The target is bifunctional nicotinamide mononucleotide adenylyltransferase/ADP-ribose pyrophosphatase from Eubacteriales.

Target sequence: MNANNEENTNWCQSVGGVVLKGNEVLLVRHTYGAGKGRLIIPGGYVKMQETPQAALRREVLEETTIVAEPAGLVGVRFNLKDWYAVFLMEYVSGTPNSDNRENSEALFMDINEAVKAADVPDLTRVILQGVIDNGGNALMNLPFISREKNGEYSYYGI

Starting minibinder: GMTLEEAIRELVRAGRRFERGPTEEAKRKLAEAIVRVRELANRENSPEAQAALELARFYEQVLAQN

All structures and binding changes here are computational predictions, not experimental observations.

## Variant 1: E48K

Following E48K, predicted binding to the target is essentially unaltered. The binder's Glu48, in helix 3, only grazes target Val67 and Ser93. Lysine packs against Val67 and hydrogen-bonds to the backbone of target Thr65, but the added contacts bring no clear benefit, and the starting design remains the parent sequence.

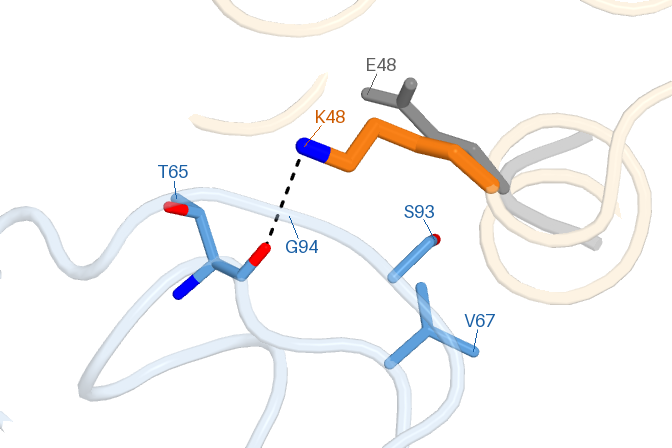
E48K near target Thr65, Val67 and Ser93, with the old side chain gray, the new one orange and target residues blue. Only one of the repeated predictions is pictured each time, with dashes for its possible hydrogen bonds; the text follows the consensus of the predictions, so the two can differ.

## Variant 2: R16K+E54N

Under R16K+E54N, modelled binding is about the same. In binder helix 1, Lys16 trades arginine's salt bridge to target Asp99 for one to Glu62, while approaching the like-charged Arg58. In helix 3, Asn54 gives up the salt bridge to target Arg57. Binder Glu19 gains one with target Lys47, so gains and losses may cancel. Neither edit is kept.

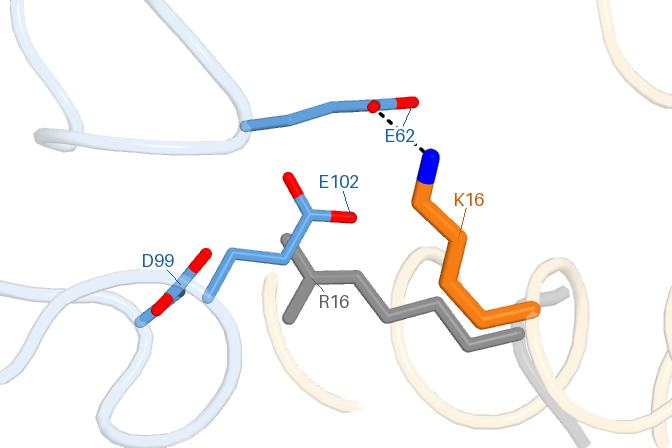
R16K with target Glu62, Asp99 and Glu102.

## Variant 3: R9E+L55I

The predicted grip of the R9E+L55I variant loosens sharply, and both edits are dropped. The model cannot place this binder reliably. In the parent sequence, Arg9 only brushes target Thr65 and Asn97, while Leu55 packs against target Arg58, Leu61 and Glu62. Isoleucine's branching near the backbone may fit poorly there, or Glu9 may be repelled by nearby acidic target residues.

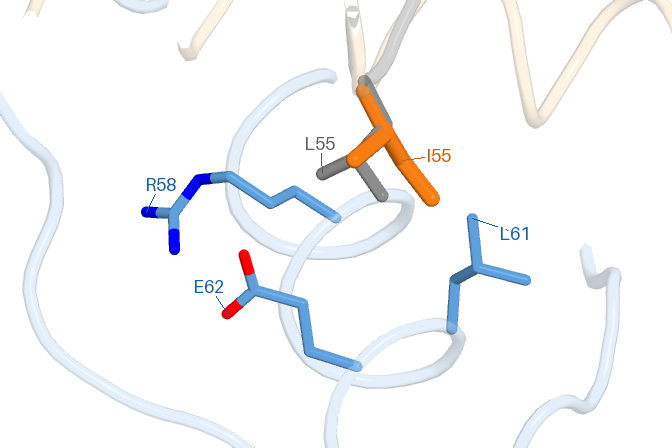
L55I laid onto the parent sequence's pose, with target Arg58, Leu61 and Glu62.

## Variant 4: A51R

Following A51R, computed binding is greatly reduced, and no dependable binding geometry emerges. The binder's Ala51 rests its methyl group on target Val67. A long, charged arginine probably has no room in that close, nonpolar contact, so alanine stays.

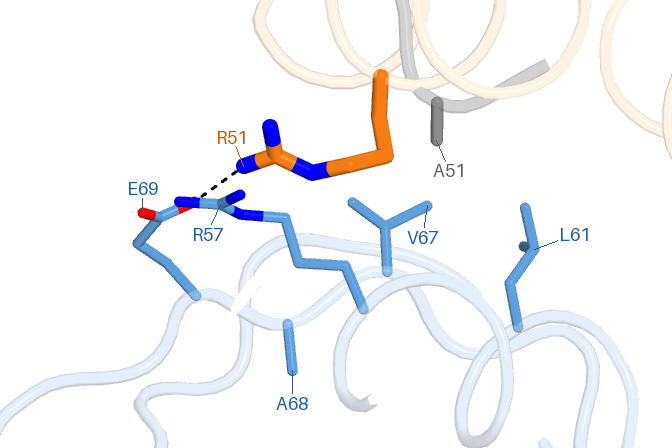
A51R with target Arg57, Leu61 and Val67.

## Variant 5: E5Q

Under E5Q, predicted binding is better. The binder's Glu5 packs on target Thr65 and hydrogen-bonds to Asn97, whereas Gln5 both packs on Thr65 and hydrogen-bonds to it. The shape hardly changes, which suggests that this spot prefers a neutral side chain to a negative one. This variant becomes the parent sequence.

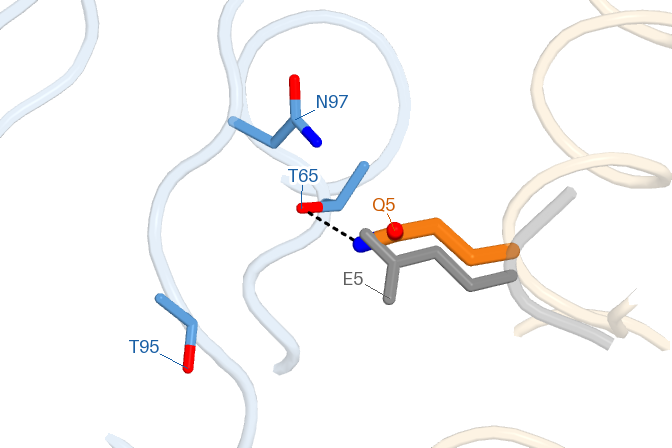
E5Q with target Thr65, Thr95 and Asn97.

## Variant 6: E54L

The modelled grip of the E54L variant loosens. The binder's Glu54 forms a salt bridge with target Arg57, while leucine finds no lasting partner. Binder Arg16 also loses its packing on target Glu102. The missing bridge may contribute, but Asn54 lacked it too in variant 2, where other changes may have compensated. Glu54 is retained.

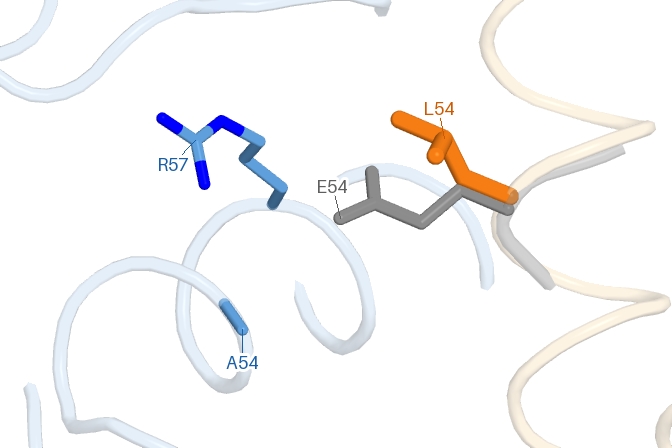
E54L with target Ala54 and Arg57.

## Variant 7: Q5L+R9K

Following Q5L+R9K, predicted binding is enhanced. The binder's Leu5 keeps the packing on target Thr65 without the hydrogen bond. Arg9, which in the parent sequence hydrogen-bonds to the backbone of target Glu62, Asn97 and Ser98, gives way to a lysine packed on Thr65 and Asn97. Binder Arg16 gains packing on target Asp99, and Glu19 a salt bridge with target Lys47.

Nonpolar contact around Thr65 may be worth more than the lost hydrogen bonds, though neither edit can be credited alone. Both enter the parent sequence.

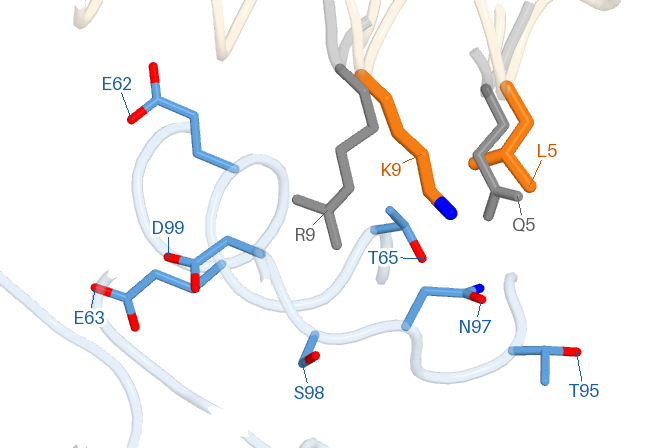
Q5L+R9K with target Glu62, Thr65, Asn97 and Asp99.

## Variant 8: K9M+A51P

Under K9M+A51P, computed binding is much worse. The binder's Met9 holds on to target Thr65 but not Asn97. Ala51 packs on target Leu61 and Val67, whereas Pro51 touches only Val67. Proline also lacks the backbone NH that a helix needs, and distortion of helix 3 could explain why binder Pro47 shifts from target Val92 to Ser93. The pair is discarded.

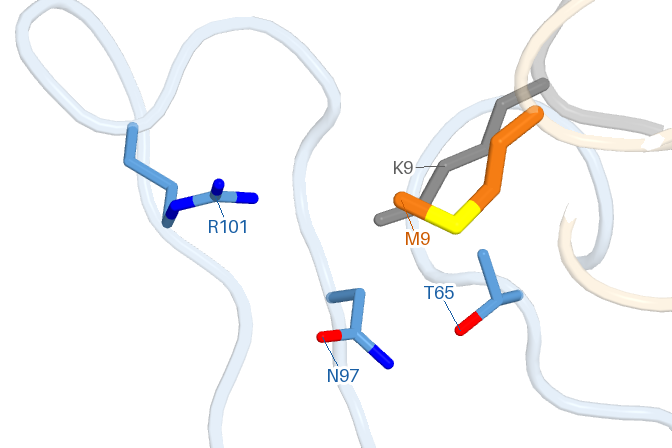
K9M with target Thr65, Asn97 and Arg101.

## Variant 9: R16M+Y59F

The predicted grip of the R16M+Y59F variant loosens greatly, leaving its position on the target uncertain. Methionine cannot reproduce the salt bridge from binder Arg16 to target Asp99, and phenylalanine lacks the hydroxyl through which binder Tyr59 hydrogen-bonds to target Glu62. Either loss could be responsible, and neither edit is kept.

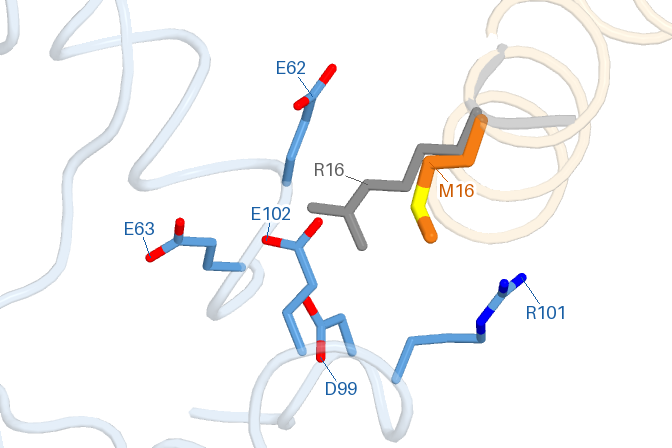
R16M laid onto the parent sequence's pose, with target Glu62, Asp99 and Glu102.

## Variant 10: V12P+E48D

Following V12P+E48D, modelled binding is reduced. Both binder positions keep their contacts: Pro12 packs on target Glu62, and Asp48 hydrogen-bonds to target Ser93, as Glu48 does in the current parent sequence. However, binder Lys9 leaves target Asn97, and Arg16 leaves Asp99 and sits near the like-charged Arg101. A proline disturbing helix 1 plausibly explains these losses. The parent sequence stands.

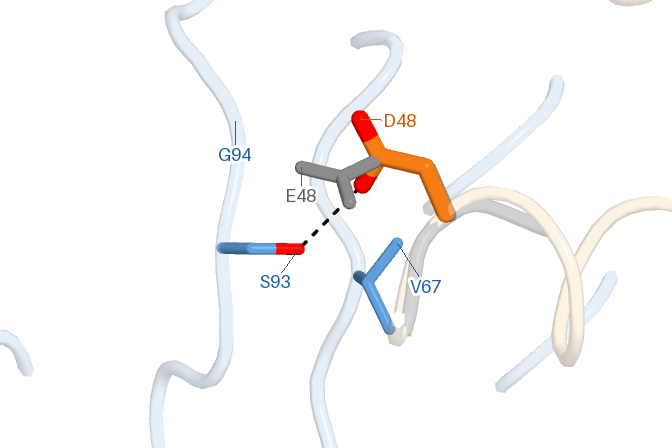
E48D with target Val67, Ser93 and Gly94.

## Variant 11: R16Y+A51L

Under R16Y+A51L, predicted binding is far worse, with no reliable placement of the binder. Tyr16 removes the charge that pairs with target Asp99, and Leu51 adds bulk where alanine meets target Leu61 and Val67. Crowding would agree with variant 4, but the two effects cannot be separated. Both edits are dropped.

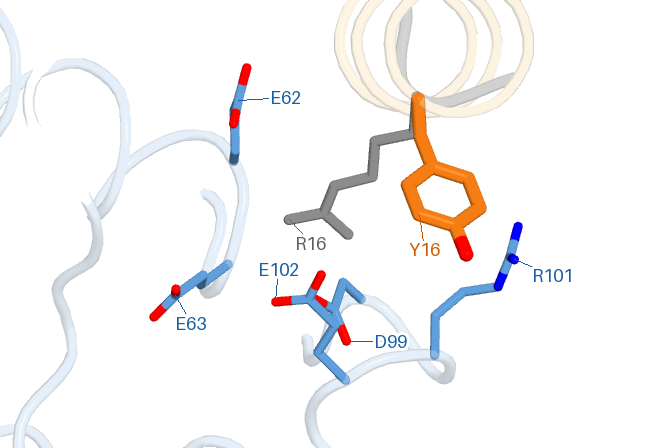
R16Y laid onto the parent sequence's pose, with target Glu62, Asp99 and Arg101.

## Variant 12: E48Q

The computed grip of the E48Q variant neither tightens nor loosens appreciably. The binder's Gln48 loses the hydrogen bond to target Ser93 and only skims Ser93 and Val67. Together with variant 1, this suggests that the charge here matters little. Glu48 stays.

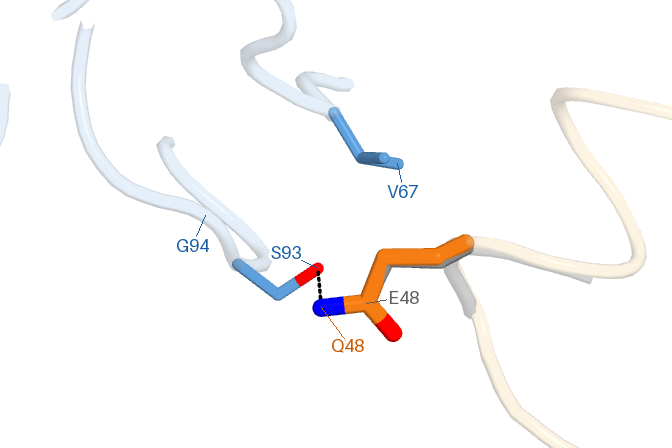
E48Q with target Val67, Ser93 and Gly94.

## Variant 13: L5M+P47L

Following L5M+P47L, predicted binding is strongly reduced. The binder's Met5 reaches target Leu61 as well as Thr65, and Leu47 packs on target Val92 as proline did, so these contacts do not explain the drop. Elsewhere, binder Lys9, Glu19 and Glu48 lose their links to target Asn97, Lys47 and Ser93, respectively. Replacing the rigid proline at the start of helix 3 may shift the fit. Neither edit carries forward.

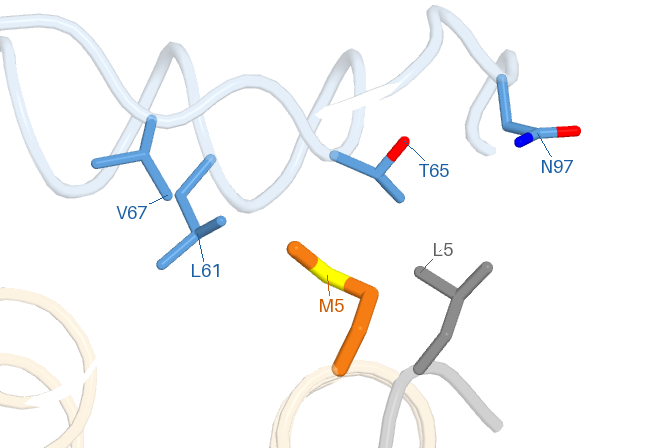
L5M with target Leu61, Thr65, Val67 and Asn97.

## Variant 14: R20N

Under R20N, modelled binding is essentially unaffected. The binder's Arg20 has no persistent target contact, and asparagine only grazes target Arg101. The position appears peripheral, and the parent sequence is unchanged.

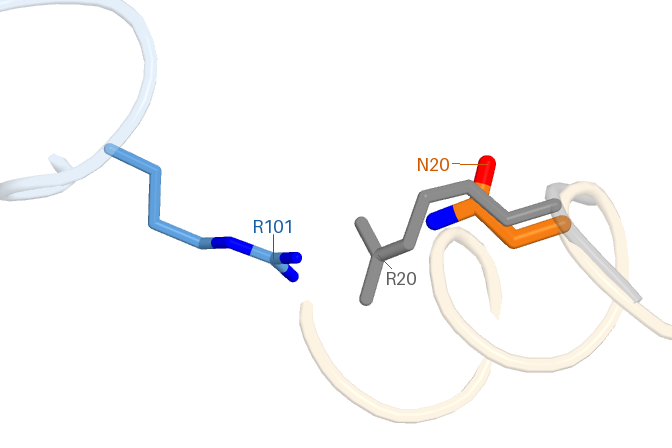
R20N with target Arg101.

## Variant 15: E19K+E54Y

The predicted grip of the E19K+E54Y variant loosens markedly. The binder's Lys19 turns a salt bridge with target Lys47 into a meeting of like charges. Binder Tyr54 gives up the bridge to target Arg57, instead hydrogen-bonding to target Glu50 and packing on target Ala54. The new contacts seem unable to offset two lost bridges and the added repulsion, and both glutamates stay.

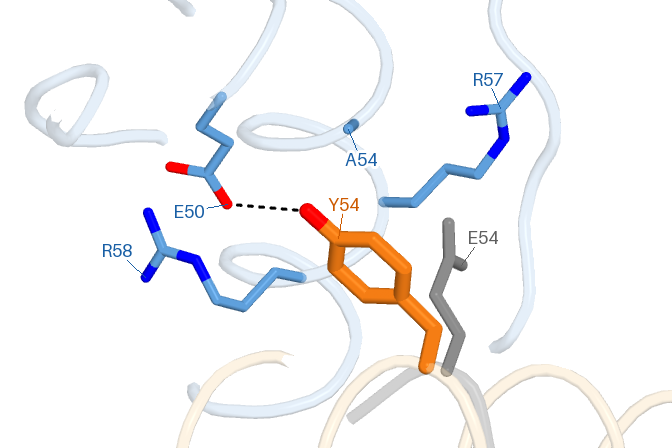
E54Y with target Glu50, Ala54, Arg57 and Arg58.

## Variant 16: F58M

Following F58M, computed binding is greatly reduced. The binder's Phe58 packs against target Lys47, Glu50 and Arg58. Methionine loses the Glu50 contact, and binder Lys9 also leaves target Asn97. A broad, rigid ring probably covers these long side chains better than a flexible chain can, so Phe58 is retained.

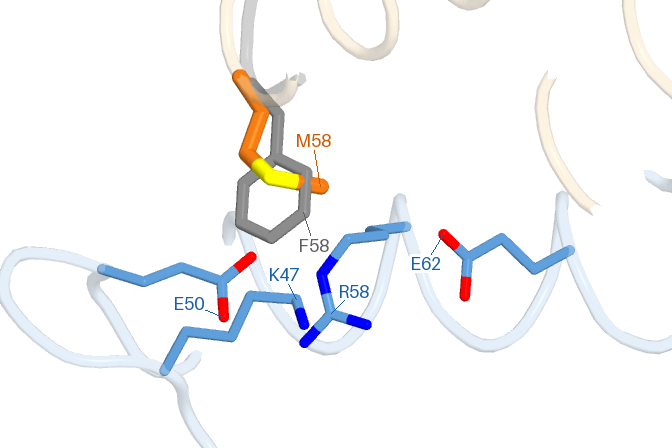
F58M with target Lys47, Glu50 and Arg58.

## What the predictions favor

The best design is variant 7, which carries E5L+R9K relative to the start and is predicted to bind far better, with a confidently modelled interface.

Final sequence: GMTLLEAIKELVRAGRRFERGPTEEAKRKLAEAIVRVRELANRENSPEAQAALELARFYEQVLAQN

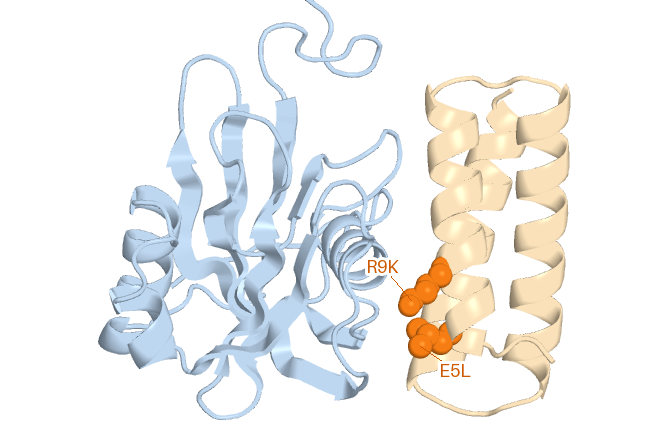
The final complex, with the target pale blue, the binder pale orange and the side chains that differ from the start as orange spheres.

The predictions favor close packing against the target helix bearing Arg58, Leu61 and Glu62 and the adjacent strand at Val67. The binder supplies this through Ile8, Val12, Ala51, Leu55 and Phe58. Single edits give the clearest support for a small residue at 51 and an aromatic ring at 58. Near target Thr65, a neutral residue at binder position 5 is preferred, and leucine together with Lys9 does best.

Around this core, the favored design pairs binder Arg16 with target Asp99, Glu19 with Lys47, Glu54 with Arg57 and the Tyr59 hydroxyl with Glu62, though most of these are tested only in combination. Binder positions 20 and 48 look tolerant. The predictions argue against bulk at 51 and leucine at 54 and, less directly, against new prolines within the helices, replacing Pro47, uncharged residues at 16 and a positive charge facing target Lys47.